Interviewer: What is the target, and where does the binder sit?

Designer: It is RsfS, a ribosomal silencing factor from Eubacteriales. The binder, a nanobody, sits where a helical stretch lies beside a beta sheet, on a mix of aromatic, aliphatic and charged side chains. Every structure and outcome here is predicted, and none is measured.

Interviewer: The target sequence is: MDSKTMAMAAAKALYDRKGEHVDVIHVADMTIIADYMVLASGNSPIQVRALCDDLQEKMAEQGVDCIRLEGYASGRWIVCDYGDLLVHIFHKEEREFYNLERLWSDGGNVERYEG

The starting nanobody is: QVQLVESGGGLVQAGGSLRLSCAASGRTSSILAMGWFRQAQGKEREFVATINWAGSNTYYTNSVKGRFTISRDDATNTVYLQMNSLKPEDTAIYYCAAQRLFPGVPARSGDGYDYWGQGTQVTVSS

Computed backbone of the complex, before any changes:
């Protein structure tokens, strides 16, 4: 599965599970770390962890396994590493602080996923 | 890979001001946030203030809100802590710290910071 298709699948999974402000960022031209980042927010640590759980389930149904997971226990900022895709699931406070969609924006590489 | 150099500490009377500086060099494009922490003698290191790398958002610990301002100079990759209305309780070693991409730990937690300066002493006399 190519990196764009993985990014859209992750965005859909987070959106369908009521993740807020789901953004897809094409970062391949800005960093070697990944091709895409997907961002989503939850209102509580419980919701953030639930978004992560559902993301992993939905991606696994499509044959894509998470390589590495960081920050799960705190529920404040979870990073799901899918290789060419990095998924960031934030508590809303951390989302506002880091503002990755602005930090990594080139003016045309950020897309809000709307369903 | 990221080096942090602090300056600006010293002795000041209560009610006075100091401006701390932290210059970042090396692979600074990997930084998400920079912050200031402090450690008073016999106490745990505590969060003071943090700023995202874009310079647009900040957090402060409650005891310094309204008195301390964190800021960033994009041109020189330097983060400042302007400390006004200083109190004896602000006496501590102040550490600059930088958080790399994707630690998965909030910027108010010291555990999320990979790079630390050597610290600069701030002493507030009554």
């Amino acid at each position: 599965m190519d990196s764009k298709t993985m990014a859209m699948a992750a965005a859909k999974a987070l959106y369908d599970r009521k993740g807020e402000h789901v953004d897809v960022i094409h970062v391949a031209d800005m960093t070697i770390i990944a091709d895409y980042m997907v961002l989503a927010s939850g209102n509580s640590p419980i919701q953030v962890r639930a978004l992560c759980d559902d993301l992993q389930e939905k991606m696994a149904e499509q044959g894509v396994d998470c390589i590495r997971l960081e920050g799960y226990a705190s529920g404040r900022w979870i990073v799901c590493d899918y290789g060419d895709l990095l998924v960031h699931i934030f508590h809303k406070e951390e989302r506002e602080f880091y503002n990755l969609e602005r930090l990594w924006s080139d003016g045309g590489n950020v897309e809000r996923y709307e369903g | 890979q990221v080096q942090l150099v602090e300056s600006g500490g010293g002795l000041v009377q209560a009610g006075g001001s100091l401006r701390l500086s932290c210059a970042a060099s090396g692979r600074t494009s990997s930084i998400l946030a920079m912050g200031w922490f402090r450690q008073a003698q016999g106490k745990e290191r505590e969060f003071v203030a943090t700023i995202n790398w874009a310079g647009s958002n900040t957090y402060y610990t409650n005891s310094v809100k309204g008195r301390f301002t964190i800021s960033r100079d994009d041109a020189t990759n330097t983060v400042y802590l302007q400390m006004n209305s200083l109190k004896p309780e602000d006496t501590a070693i102040y550490y600059c710290a930088a958080q790399r991409l994707f630690p998965g730990v909030p910027a108010r937690s010291g555990d999320g910071y990979d790079y630390w300066g050597q610290g600069t002493q701030v002493t507030v006399s009554s």

With each chain numbered sequentially, not by an antibody scheme, what touches what?

Designer: The binder's A33 in CDR1 and T50, N52, N57 and Y59 in CDR2 surround the target's helical F97. Binder L32, Q99 and A107 meet the neighboring Y98. In CDR3, F102 reaches target I33, M37, L86 and H88.

Interviewer: What does Q99L, in CDR3, do in round one?

Designer: It ranks lower than the start. Binder Q99 lies against target Y98 and hydrogen-bonds to it, while the leucine variant has no reliable placement. Losing that bond may be the cost in this background.

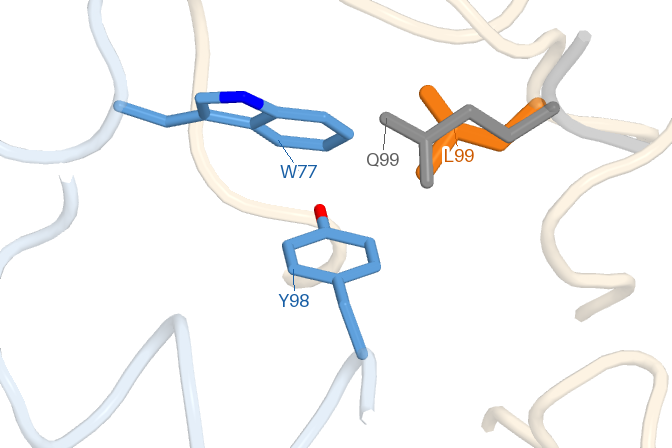
Binder edit Q99L beside target W77 and Y98, with the old side chain gray, the new one orange and target residues blue. Each close-up shows one of several predicted models, with close polar atoms joined by dashes; some don't hold up in repeat predictions, and the text doesn't count them.

Interviewer: Round two pairs W53I in CDR2 with A107I in CDR3. How does that fare?

Designer: The pair comes out behind in the prediction. Binder W53 has no consistent contact, but A107 rests against target F97 and Y98 and bonds to Y98 through its backbone. The variant cannot be placed with confidence. A branched isoleucine may crowd those rings, though either edit could be responsible.

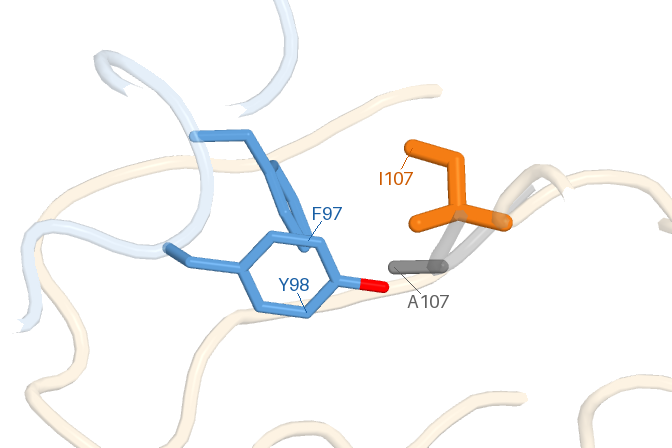
Binder edit A107I with target F97 and Y98.

Interviewer: And A107L alone in round three?

Designer: It is inferior by the score, so the start remains the current lead. This edit alone makes the pose uncertain, suggesting that the space beside target F97 and Y98 fits alanine's methyl group but not a leucine.

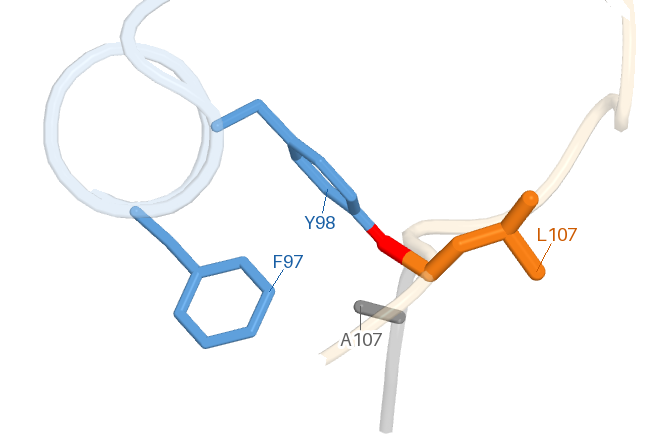
Binder edit A107L with target F97 and Y98.

Interviewer: What about Q99G with F102L in round four?

Designer: That design ranks lower. Glycine removes the side chain that bonds to target Y98, and leucine replaces the ring lying against target I33, M37, L86 and H88. No dependable pose emerges, and the two effects cannot be separated.

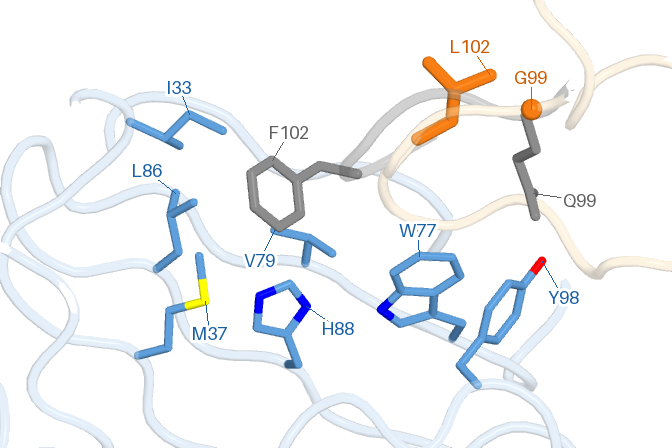
Binder edits F102L and Q99G with target I33, M37, W77, V79, L86, H88 and Y98.

Interviewer: Round five combines S56T in CDR2 with G104T and R108Y in CDR3. What happens?

Designer: It comes out far ahead in the prediction and becomes the current lead. Binder G104 only grazes the target, whereas T104 settles against E70 and V79 on the sheet. Binder R108 forms salt bridges with target E93 and E94 but sits near the like-charged R76, and tyrosine gives up both the bridges and the repulsion, just brushing R76. Binder position 56 goes from no steady contact to a faint one with target R102.

Elsewhere, binder W53 gains contact with target R102 and L103, plus a hydrogen bond to the Y98 backbone. Fuller packing and less repulsion are plausible reasons, but no single edit can take the credit.

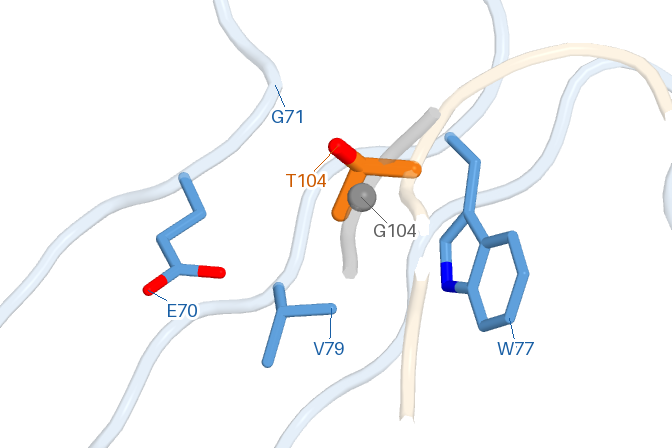
Binder edit G104T with target E70, G71, W77 and V79.

Interviewer: Round six adds Q99L and P103S, both in CDR3. Where does that land?

Designer: It ranks higher, and both edits carry forward. Binder L99 stays against target Y98 without the hydrogen bond, and S103 gives up proline's contact with target W77. Binder L32 now reaches target W104, A54 meets target L103, and T56 hydrogen-bonds to target N99. Meanwhile, binder A33 leaves target F97, and W53 loses target Y98 and R102.

Q99L alone ranks lower on the starting design, so its effect seems to depend on its surroundings. Removing the proline may let the loop resettle, or the earlier edits may make the glutamine's bond dispensable.

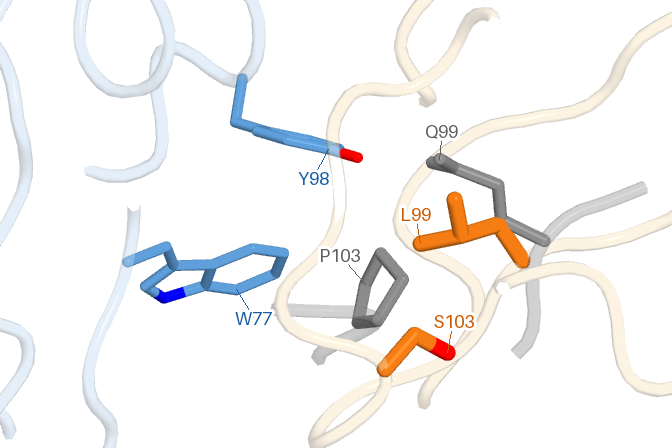
Binder edits Q99L and P103S with target W77 and Y98.

Interviewer: What does V105K, in CDR3, bring in round seven?

Designer: It is superior by the score and becomes the current lead. Valine and lysine both bond to target Y98 through their backbone, and the only gain is that binder L99 now touches target W77. Lysine may suit an exposed position, but the contacts do not clearly explain the result.

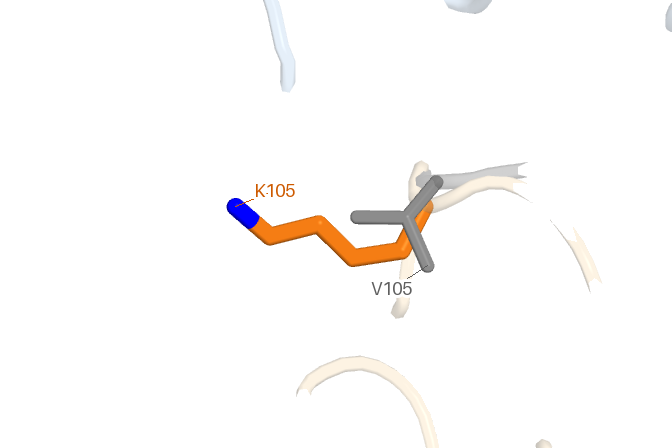
Binder edit V105K, with no target residue near enough to be drawn.

Interviewer: Round eight has A54D in CDR2 and L99R in CDR3. What is the result?

Designer: It ranks far lower. In the current lead, binder A54 touches target L103 and L99 lies against target W77 and Y98, while the variant has no trustworthy pose. Each edit puts a charge at a hydrophobic contact, where shedding water is probably costly, though neither is tested alone.

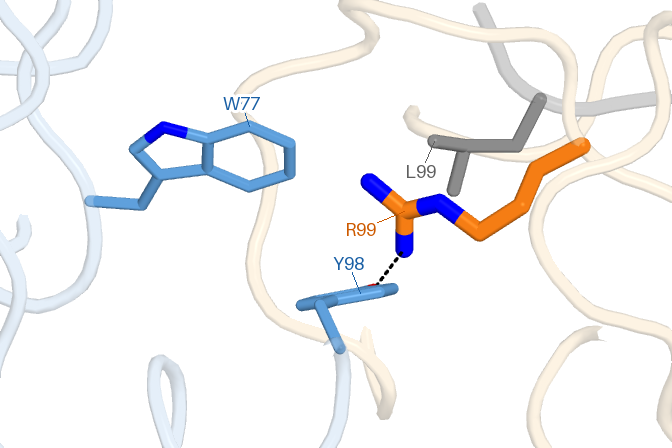
Binder edit L99R with target W77 and Y98.

Interviewer: And I51V, in CDR2, in round nine?

Designer: It ranks about level, so the current lead stays. Both side chains merely skim target F97, which may be why losing one carbon matters little.

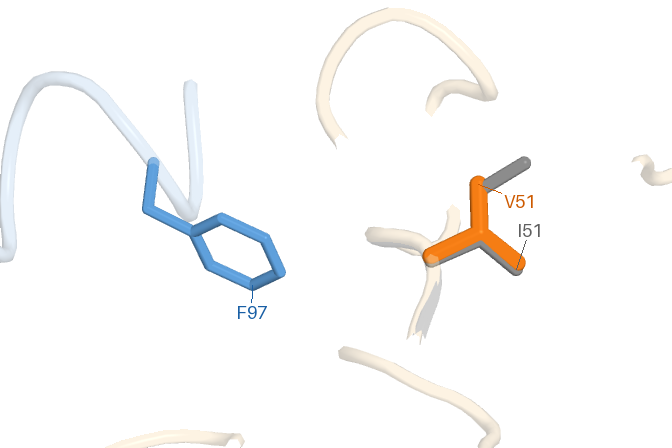
Binder edit I51V with target F97.

Interviewer: Round ten makes T104G, A107S and D111E in CDR3. How do they do?

Designer: They come out far behind in the prediction. Binder T104 now covers target E70, G71, W77 and V79, which glycine hardly reaches. Binder S107 keeps target F97 and the backbone bond to Y98 but no longer packs against Y98. Position 111 has no steady contact either way.

In CDR2, N52, A54 and T56 lose target Y98, L103 and N99 respectively, although binder A33 gains target F97 and P106 gains target R76. Thinner packing on both sheet and helix is a likely cause, with each edit's share unknown.

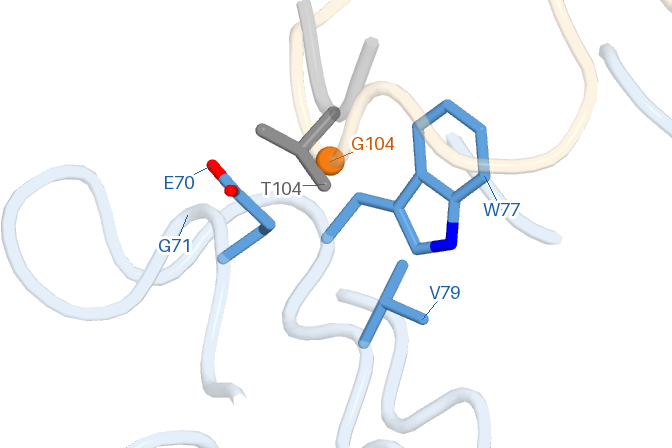
Binder edit T104G with target E70, G71, W77 and V79.

Interviewer: What of S29Y in CDR1 with N57K in CDR2, in round eleven?

Designer: That pair is far inferior by the score. Binder S29 only brushes target T31, while N57 helps enclose target F97, and the variant's placement is uncertain. A long, charged lysine may disturb that enclosure, but the bulky tyrosine could also contribute.

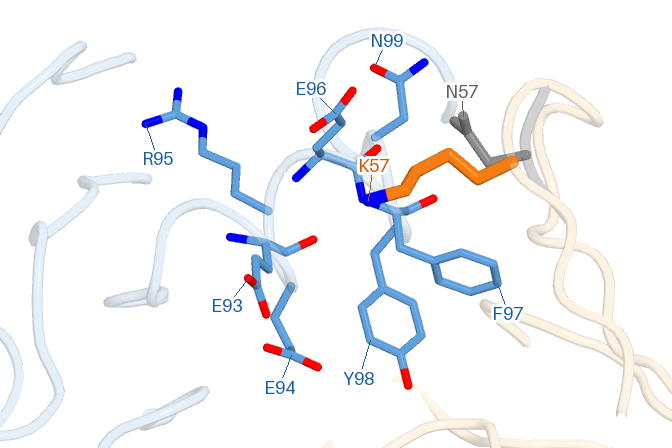
Binder edit N57K, laid onto the earlier design's pose, with target residues E93 through N99.

Interviewer: How does A107N fare in round twelve?

Designer: It ranks far lower. Alanine's fit against target F97 and Y98 gives way to an unreliable pose. Since polar asparagine and nonpolar leucine both do this, size looks like the shared problem.

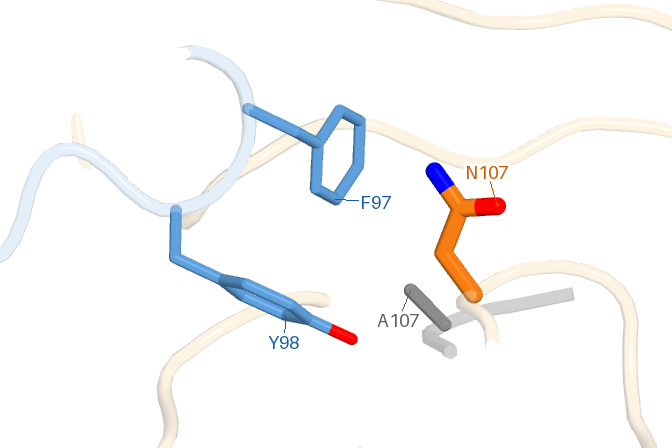
Binder edit A107N with target F97 and Y98.

Interviewer: Round thirteen brings T56S, F102L and T104G. What follows?

Designer: The design comes out far behind in the prediction. In the current lead, binder F102 spreads across target R68, E70, V79, D81 and L86, of which leucine keeps only V79 and L86. Glycine at binder position 104 again leaves only glancing contacts, and S56 lacks the bond to target N99. Binder N52 and A54 lose target Y98 and L103, while P106 gains target R76. All three side chains shrink, so lost coverage is a reasonable joint explanation.

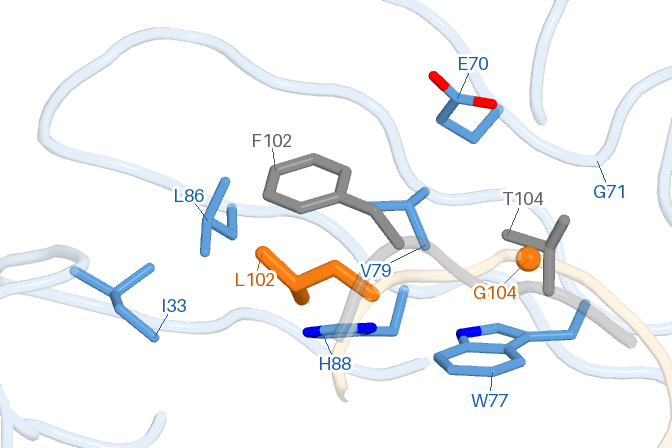
Binder edits F102L and T104G with target I33, E70, G71, W77, V79, L86 and H88.

Interviewer: And I51Q with F102T in round fourteen?

Designer: By the score, it is far inferior. Binder position 51 still only skims target F97, but T102 holds none of phenylalanine's contacts on the sheet. That points toward the missing ring, although glutamine could also unsettle CDR2 from within.

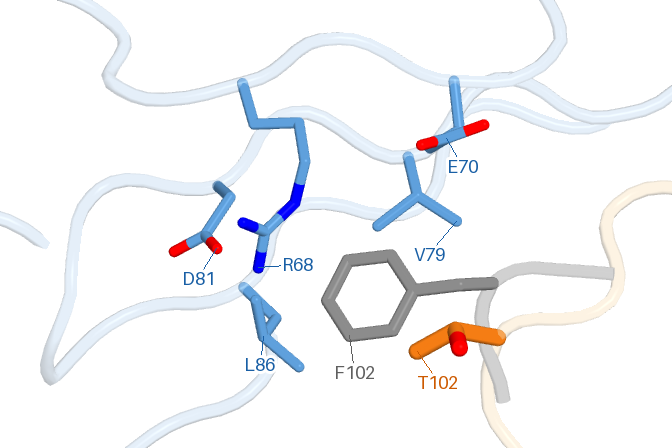
Binder edit F102T with target R68, E70, V79, D81 and L86.

Interviewer: What does F102W do in round fifteen?

Designer: It comes out roughly even, and the current lead keeps phenylalanine. Tryptophan covers the same target residues, R68, E70, V79, D81 and L86. Either broad ring can presumably lie across the aliphatic residues and the carbon stems of the charged ones.

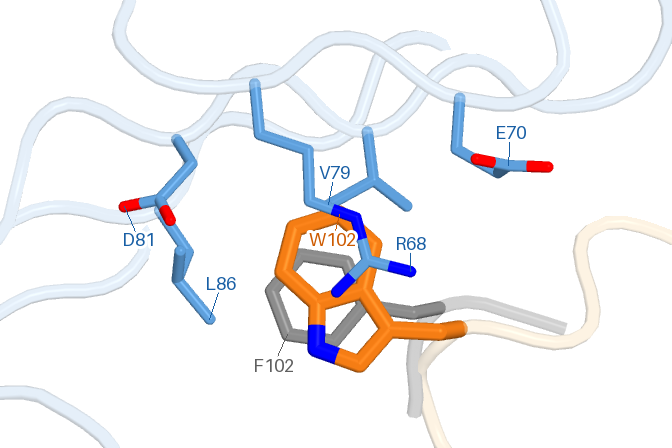
Binder edit F102W with target R68, E70, V79, D81 and L86.

Interviewer: Round sixteen combines I51L and Y59R in CDR2 with K105L in CDR3. How does it compare?

Designer: It ranks lower. Binder Y59 rests against target F97, which arginine scarcely reaches. Binder position 51 stays marginal to that ring, and L105 keeps the backbone bond to target Y98. The weakened aromatic contact may matter, as may returning position 105 to a hydrophobic residue.

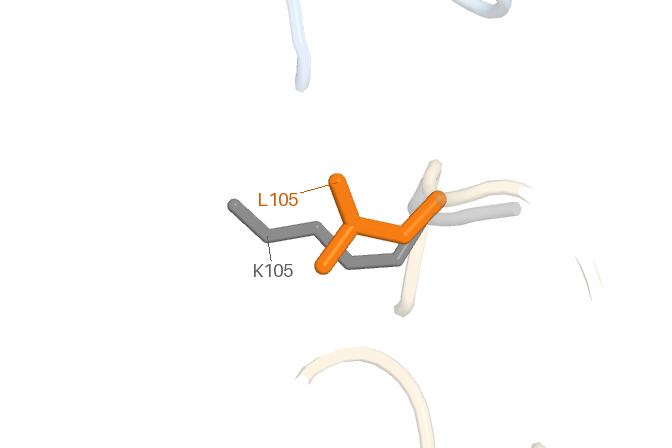
Binder edit K105L, with no target residue near enough to be drawn.

Interviewer: Which design is best overall?

Designer: The one from round seven, carrying S56T, Q99L, P103S, G104T, V105K and R108Y. It ranks far higher than the start, and its interface is predicted with confidence.

Its sequence is: QVQLVESGGGLVQAGGSLRLSCAASGRTSSILAMGWFRQAQGKEREFVATINWAGTNTYYTNSVKGRFTISRDDATNTVYLQMNSLKPEDTAIYYCAALRLFSTKPAYSGDGYDYWGQGTQVTVSS

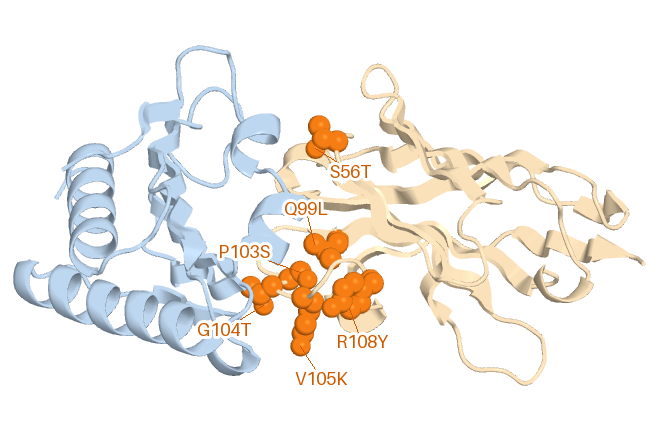
The whole final complex, with the target pale blue, the binder pale orange and side chains that differ from the start as orange spheres.

Interviewer: So what does this target want from a binder?

Designer: The predictions favor covering helix and sheet together. On the helical side, binder T50, N52, N57 and Y59 enclose target F97, and a small alanine at 107 fits against F97 and Y98. Binder leucines at 32 and 99 meet target W77 and Y98, while the backbones of binder 105 and 107 bond to Y98. Binder W53 and A54 cover target L103, and T56 bonds to target N99.

On the sheet, they favor a large aromatic at binder 102, either phenylalanine or tryptophan, and designs with threonine rather than glycine at 104. Lysine is preferred to valine at 105, for unclear reasons.

They disfavor larger side chains at binder 107. Less certainly, because those edits come in combinations, they also disfavor shrinking 102 or placing charges at 54, 57, 59 and 99. Leucine at 99 is favored only alongside other edits, so its value has to be judged with the rest of the loop.